Designing a minibinder against an NlpC/P60 domain

This site on an NlpC/P60 domain-containing protein from Pseudomonadota posed a mixed chemical problem. Nonpolar side chains that favor burial lay among charged residues and backbone groups, which need new partners once water is displaced. An 85-residue minibinder had to accommodate both.

Target sequence: MADRIVAAARDLVGVRFRLQGRCRAGGLDCIGLAALALAEAGHRCAVPGGYGLRSGDEPLARRWLDLAGLWAVDEARPGDLALVRPGPLQLHLMIVTQGGHVHAHAGLGRVVETPGQSPWPVIGHWRTREDETWRH

Starting binder: NNNEPPPVQIKIEYDEDGKAYYREVLLLTIDGKAYGFPGEIKSKERLQFIIDFTKREKEKNSSSKRFVEGAQKAIDQLEEVIKNM

The predicted pose of the binder on its target:
Amino acid sequence: MADRIVAAARDLVGVRFRLQGRCRAGGLDCIGLAALALAEAGHRCAVPGGYGLRSGDEPLARRWLDLAGLWAVDEARPGDLALVRPGPLQLHLMIVTQGGHVHAHAGLGRVVETPGQSPWPVIGHWRTREDETWRH
Amino acid sequence: NNNEPPPVQIKIEYDEDGKAYYREVLLLTIDGKAYGFPGEIKSKERLQFIIDFTKREKEKNSSSKRFVEGAQKAIDQLEEVIKNM
């Protein structure tokens, strides 16, 4: 699962940023990128209508991560989602890769890979609960 | 002529609400691959990190002439910036 999530995320690098964007052709925001990458890896999940990570709404972000079937983990691994805080009233979501993070960034105007450690304080990491060997 | 973007672009940081921060971010685009570097980019250490990353990507993609040329242009541009700091 993790390898497929990373591959799906990297295939989306270059896609235009769009607030509330949910598909490759229409563009992606950070939630749209995460949901699409998970879906392309075989982990389908719903994104509530009108949802965004604005105004630092951490309870809403955690609710979506739970509804997406992800669970909090202590240490990051490739394929995880990282929830981060770029500013006091802001949240952002990224996909952990072997060498960095893939994320849809409004200021950069597209999905990019940012090498190295998270450039922002990390709230936590979430991982798919499904594993081909022992989970559902 | 092709209307390709330059390999290194400095842009203004925005959040998803479209609010601008008075901070610069760096977009590195080489042969269709996009790398983003948020955070403060006006330090020799930060720019050197970006150069070192670009050199490693150049090695990984050495079979692509377009990638190698784009990566080298980016390296040259960044090295000139550091020299003038």
């Amino acid at each position: 699962m993790a390898d497929r999530i990373v591959a799906a995320a990297r295939d989306l690098v270059g896609v235009r940023f769009r607030l509330q964007g949910r598909c490759r052709a229409g563009g992606l925001d950070c939630i749209g990128l995460a949901a699409l990458a998970l879906a392309e890896a075989g982990h389908r999940c719903a994104v509530p209508g009108g949802y965004g990570l604005r105004s630092g709404d951490e309870p809403l972000a955690r609710r979506w991560l739970d509804l997406a079937g992800l669970w909090a983990v202590d240490e990051a691994r490739p394929g995880d989602l990282a929830l981060v805080r770029p500013g006091p009233l802001q949240l952002h979501l990224m996909i952990v890769t072997q060498g960095g993070h893939v994320h849809a960034h409004a200021g950069l105007g597209r999905v990019v890979e940012t090498p190295g450690q998270s450039p922002w304080p990390v709230i936590g990491h979430w991982r798919t609960r499904e594993d081909e060997t022992w989970r559902h | 002529n092709n209307n390709e973007p330059p390999p290194v672009q400095i842009k203004i940081e925005y959040d998803e609400d479209g609010k601008a921060y008075y901070r610069e971010v760096l977009l590195l685009t080489i042969d269709g691959k996009a790398y983003g570097f948020p955070g403060e980019i006006k330090s020799k250490e930060r720019l050197q990190f970006i150069i070192d990353f670009t050199k490693r990507e150049k090695e990984k993609n050495s079979s692509s002439k377009r990638f190698v040329e784009g990566a080298q242009k980016a390296i040259d541009q960044l090295e000139e910036v550091i020299k003038n700091m």

Structures and outcomes alike were computed, so a prediction rather than an experiment settled every comparison.

In the starting model, the binder's third strand made backbone hydrogen bonds to target Glu113 and Thr114, while binder Phe37 and Phe53 rested against target Pro115. The first two strands and their connecting loop reached other target residues, including Gln90, Leu108 and Arg110. Each mutant was made from the current lead, initially the starting binder, and compared with it.

1. Y14S/D15L lowered predicted affinity sharply. Binder Tyr14, on the first strand, had lain against target Ala106 and Gly107, and loop residue Asp15 had hydrogen-bonded to target Gln90. The mutant could not be placed reliably. Serine lacks the ring's surface and leucine's side chain cannot hydrogen-bond, so either swap could have been responsible.

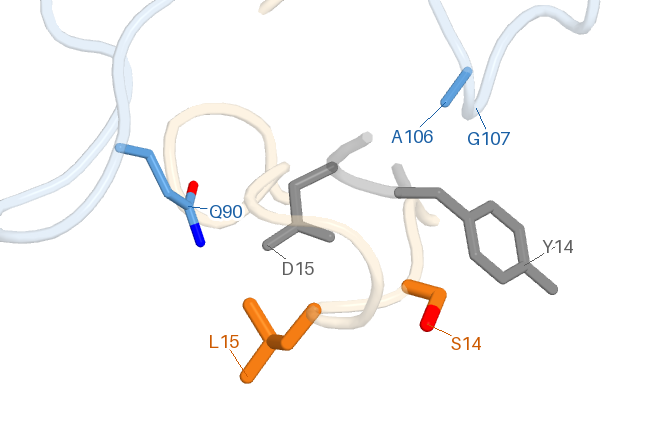
Y14S/D15L laid onto the earlier pose near target Gln90, Ala106 and Gly107, with old side chains gray, new ones orange and target residues blue. The close-ups each come from a single predicted structure, whose polar contacts are dashed; the text follows the consensus of the predictions, so the two can differ.

2. With D17W/A34R, predicted affinity was far lower. The binder's loop Asp17 had touched target Arg54, while its third-strand Ala34 had met target Val112 and paired with the Glu113 backbone. No dependable pose emerged. Removing an acid beside an arginine may have hurt, as may forcing a long cation into alanine's space.

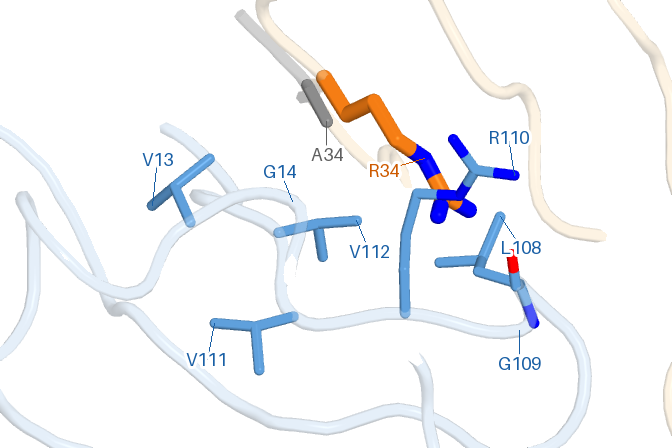
A34R overlaid on the earlier pose, among target residues including Val13, Gly14, Arg110 and Val112.

3. K11L/L27E made predicted affinity fall steeply. Binder Lys11, on the first strand, had contacted target Leu108, and binder Leu27, on the second, had leaned on target Arg110. Glutamate might seem a natural partner for arginine, but the complex became uncertain. Nonpolar contact with the arginine's stem perhaps mattered more, although K11L could also have caused the drop.

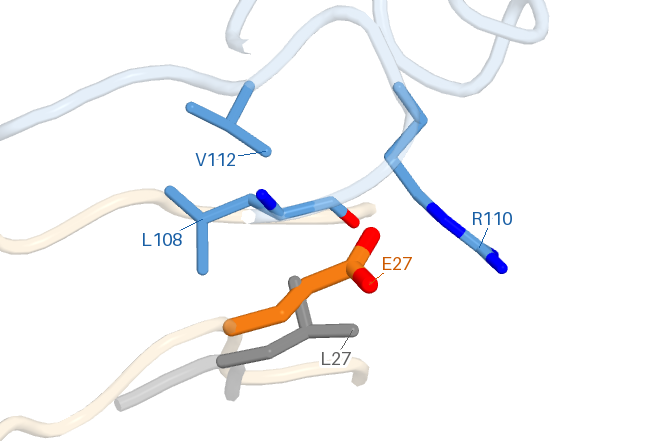
L27E placed on the earlier pose beside target Leu108, Arg110 and Val112.

4. For Y21S/G36L, predicted affinity was much lower. Binder Tyr21, on the second strand, had hydrogen-bonded to target Gln90, and the backbone of binder Gly36 had bonded to target Glu113 and Thr114. The mutant had no convincing placement. Glycine probably allowed a close approach of the backbones that leucine obstructed, though the swaps were not separated.

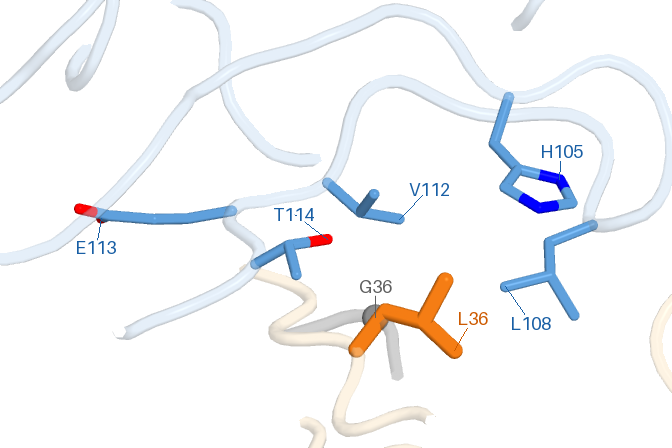
G36L with target His105, Leu108, Val112, Glu113 and Thr114.

5. E16K/F37V brought a large fall in predicted affinity. The binder's loop Glu16 had touched target Phe17 and Cys30 and bonded to the latter's backbone, while sitting near the like charge of target Asp29. Lysine removed that repulsion but found no lasting partner. Binder Val37 only grazed target Leu108, Thr114 and Pro115, where phenylalanine had packed against the proline. The binder also shifted, bringing its Glu24 to target Gly107 and losing first-strand contacts. Either swap may have cost useful packing.

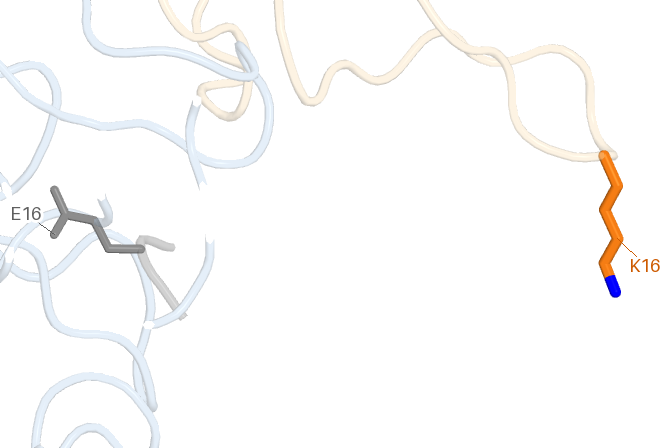
E16K with the old binder laid onto the new pose and no target residue near enough to draw.

6. P38M alone sent predicted affinity far lower. Binder Pro38, on the third strand, had nestled against target Thr114, Pro119 and Trp120, and methionine left no trustworthy pose. Proline's compact ring packs well on aromatic side chains and restrains its own backbone. A long, flexible methionine presumably reproduced neither property.

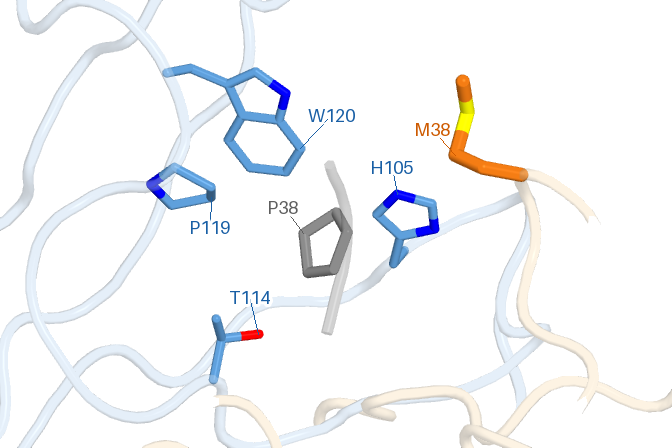
P38M superimposed on the earlier pose, with target His105, Thr114, Pro119 and Trp120.

7. V25I/T54I raised predicted affinity sharply and became the current lead. Binder Val25, on the second strand, had packed against target Leu108, which Ile25 merely brushed. Binder position 54, in the first helix, had no stable target contact before or after. The pose moved: binder Lys11 and Tyr14 let go of target Leu108, Ala106 and Gly107, while binder Glu24 reached target Gly107 and Leu108, and binder Leu26 reached target Arg110. The more hydrophobic isoleucines may have repacked the binder and presented its second strand better, but neither could be credited alone.

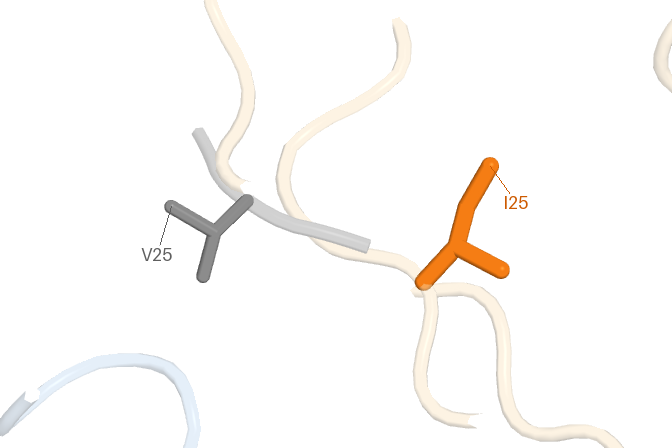
V25I with the old binder overlaid on the new pose and no target residue within drawing range.

8. After I25K/F53D, predicted affinity fell a long way. Binder Ile25 had been just touching target Leu108, and the binder's helical Phe53 had covered target Pro115. No reliable complex was predicted. Both swaps put charge beside nonpolar surface, where shedding water is costly, and they may also have disturbed the binder's core.

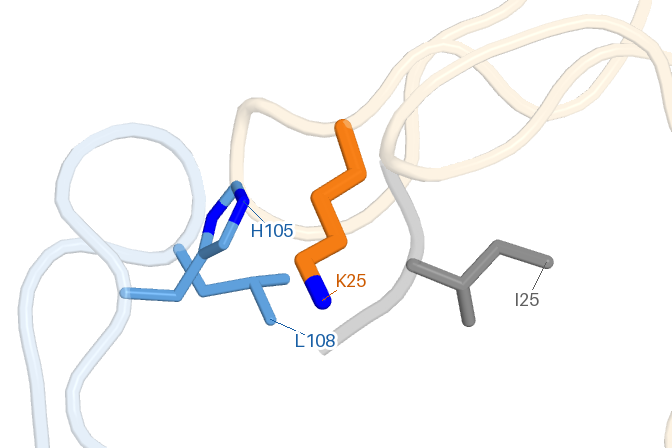
I25K laid onto the earlier pose near target His105 and Leu108.

9. D17N/Y21K gave higher predicted affinity, and both swaps were carried forward. In the shifted pose, the binder's loop Asp17 and second-strand Tyr21 no longer engaged the target consistently, and neither did their replacements. The pair made the binder more positive, but direct contacts did not explain the gain.

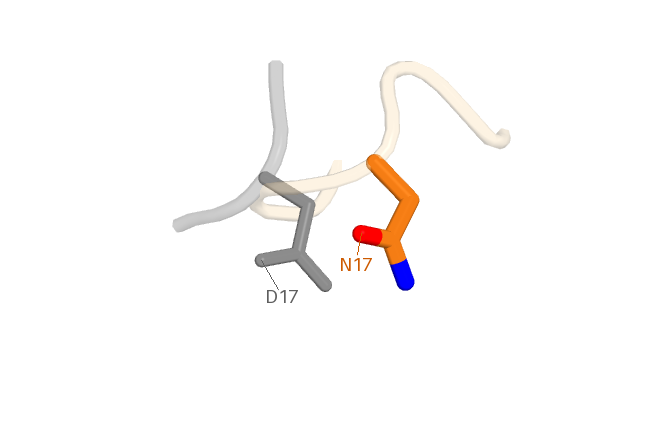
D17N, with no target residue close enough to show.

10. With N2E/A34P, predicted affinity fell heavily. Binder position 2, in a loop, had no regular target partner in either form. Binder Pro34 kept alanine's backbone bond to target Glu113 and added contacts with target Val13, Gly14, Arg110 and Val112, but binder Leu28 lost its hold on that arginine. Proline may have strained the strand, or the added acid may have been unfavorable. Extra contacts did not guarantee a better design.

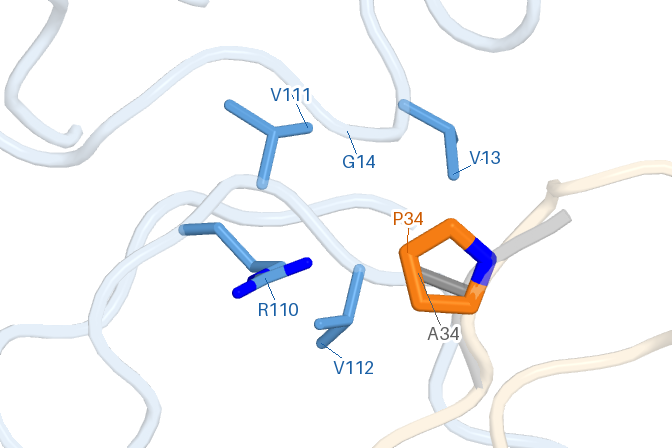
A34P beside target Val13, Gly14, Arg110, Val111 and Val112.

11. F53L/S64D left predicted affinity much lower. Binder Leu53 scarcely reached target Pro115, where phenylalanine had packed, and binder Pro38 parted from target Pro119. The binder's loop position 64 had no persistent contact either way. Hydrophobicity alone seemed insufficient at position 53 without the ring's reach, although the new aspartate could have contributed.

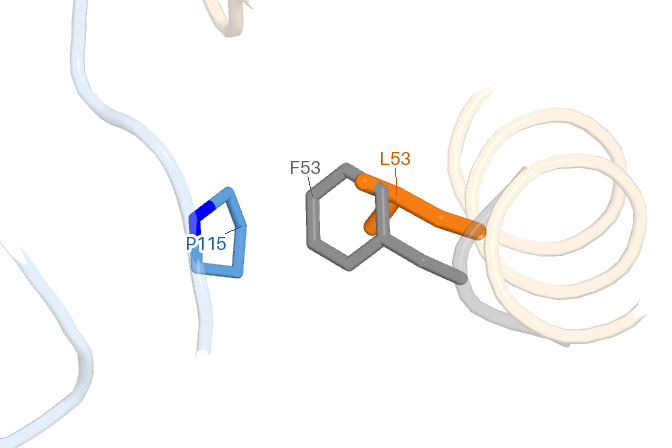
F53L next to target Pro115.

12. L26Q/G36Q produced a steep fall in predicted affinity. Binder Leu26 had rested on target Arg110, and binder Gly36 had supplied backbone bonds to target Glu113 and Thr114. The mutant's placement was unresolved. Like leucine earlier, glutamine may have crowded the paired strands at position 36, while the other swap gave up a nonpolar surface for the arginine.

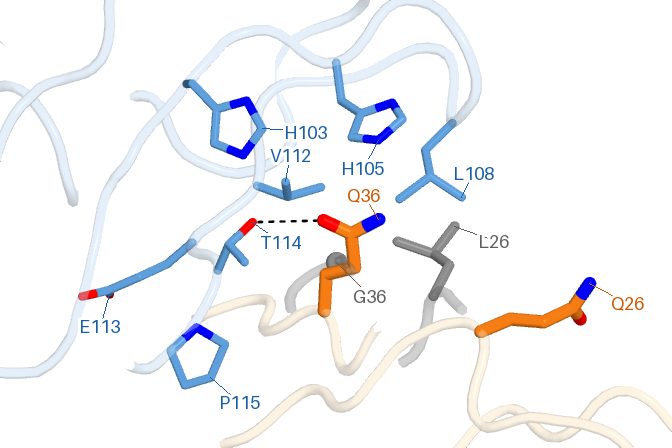
L26Q/G36Q with target residues including His103, His105, Glu113 and Thr114.

13. With E59K, predicted affinity rose, making this mutant the current lead. Neither side chain at this position in the binder's first helix held a target contact, and binder Pro38 lost its contact with target Pro119, so the contacts offered no explanation. As in mutant 9, the binder became more positive, which suggested longer-range electrostatics or an effect within its own fold.

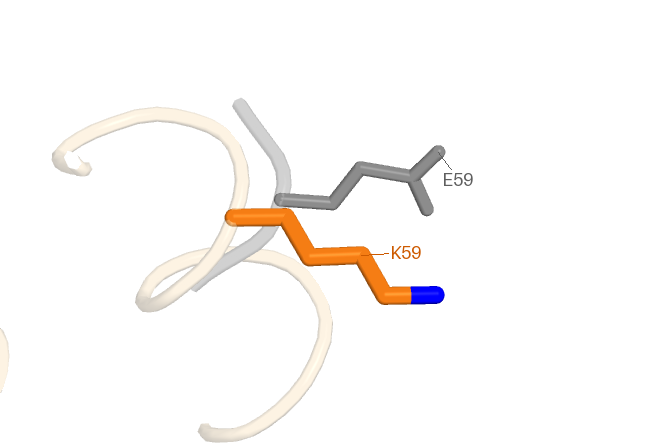
E59K, with no target residue near enough to appear.

14. R46W/F53I drove predicted affinity far lower. From the binder's first helix, Arg46 had hydrogen-bonded to the backbone of target Pro115, and Phe53 had packed against the same residue. No credible pose remained. Tryptophan probably could not mimic arginine's flexible hydrogen-bond donor, and isoleucine lacks a flat aromatic face, so both interactions were at risk.

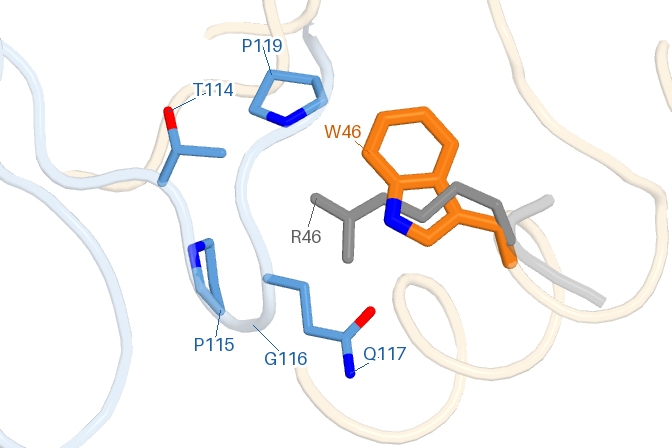
R46W on the earlier pose, with target Thr114, Pro115, Gly116, Gln117 and Pro119.

15. For L28Y, predicted affinity was lower. Binder Leu28, on the second strand, had packed against target Arg110, and tyrosine kept that contact while adding a hydrogen bond to it. The contacts alone did not account for the decline. A bond to an exposed arginine competes with water and may not have repaid the cost of fitting a larger ring.

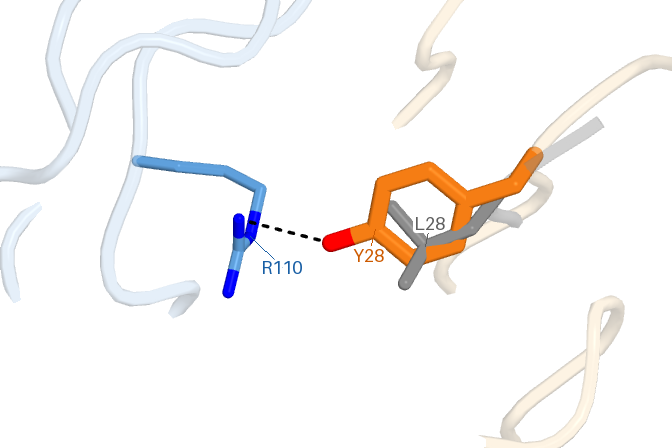
L28Y alongside target Arg110.

16. Y35F/F37Y lowered predicted affinity greatly. On the binder's third strand, Tyr35 had contacted target Glu113 and Pro115, and Phe37 had shared that proline. The swaps only removed one hydroxyl and added another, yet the binder could no longer be positioned with confidence. Position 35 may have needed its hydroxyl, or position 37 may have been too enclosed to accept one.

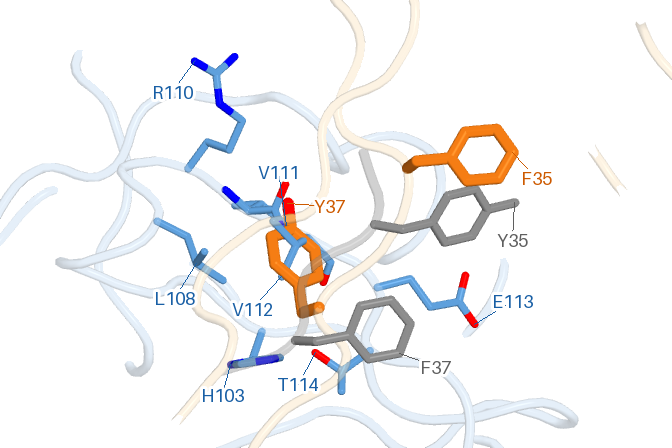
Y35F/F37Y overlaid on the earlier pose, with target residues including His103, Leu108, Val112 and Glu113.

17. With G36F/P38R, predicted affinity was far lower. Binder Gly36 had bonded through its backbone to target Glu113 and Thr114, and binder Pro38 had by then settled against target His105, Leu108 and Trp120. The prediction gave no secure arrangement. Two bulky side chains, one of them charged, probably overfilled a closely fitting stretch.

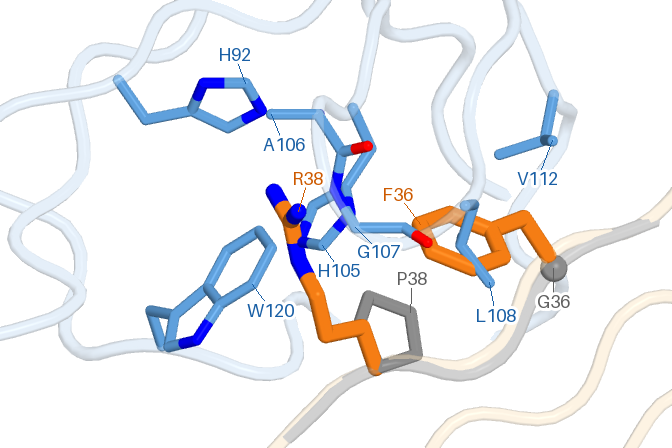
G36F/P38R laid onto the earlier pose among target residues including His105, Leu108, Val112 and Trp120.

18. P38H/R46F caused a large fall in predicted affinity. Binder His38 hydrogen-bonded to target His105 and touched target Pro119 and Trp120, but lacked proline's contact with target Leu108. Binder Phe46 lost arginine's bond to the target Pro115 backbone. The pose shifted, trading the contacts of binder Glu24 and Leu26 for ones made by binder Lys11 and Ile25. The new hydrogen bond apparently did not offset these losses.

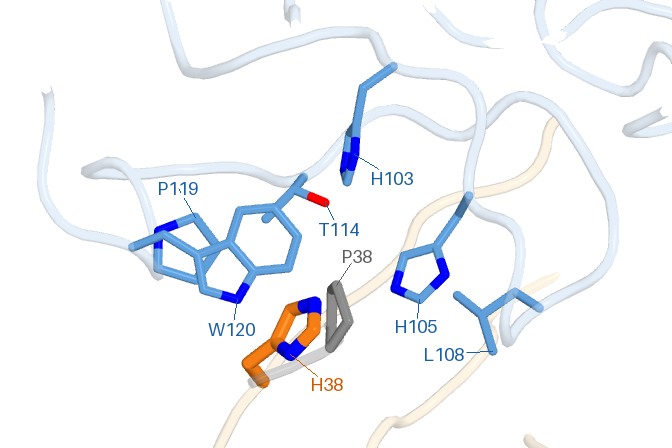
P38H with target His103, His105, Leu108, Thr114, Pro119 and Trp120.

The best design overall was mutant 13, which carried D17N/Y21K/V25I/T54I/E59K. Its predicted affinity was far higher than the starting binder's, and its interface was modelled with confidence.

Final binder: NNNEPPPVQIKIEYDENGKAKYREILLLTIDGKAYGFPGEIKSKERLQFIIDFIKREKKKNSSSKRFVEGAQKAIDQLEEVIKNM

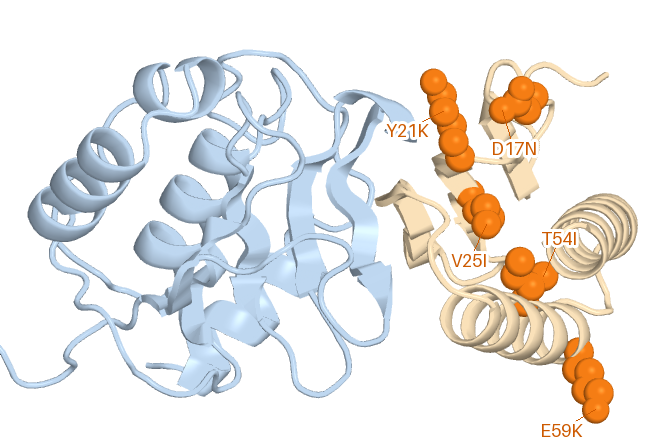
The whole final complex, with the target pale blue, the binder pale orange and side chains that differ from the start as orange spheres.

The predictions favored a binder strand paired with the target backbone at Glu113, with a small alanine at binder position 34, glycine at 36 and a compact proline at 38 against target His105, Leu108 and Trp120. They also favored aromatic rings around target Pro115, supplied by binder Tyr35, Phe37, Phe49 and Phe53, with binder Arg46 donating a hydrogen bond to that proline's backbone. On the second strand, binder Glu24 met target Gly107 and Leu108, while the nonpolar binder Leu26 and Leu28 packed against target Arg110. Of these preferences, only Pro38 over methionine and Leu28 over tyrosine were isolated by single swaps.

The predictions disfavored bulk at binder positions 34, 36 and 38, smaller or charged replacements for the aromatic rings, and exchanging established packing for an extra hydrogen bond. The gains came at positions with little or no direct target contact, through slightly larger hydrophobic side chains at 25 and 54 together and a more positive charge at 17, 21 and 59, with the paired strand and its aromatic neighbors left intact.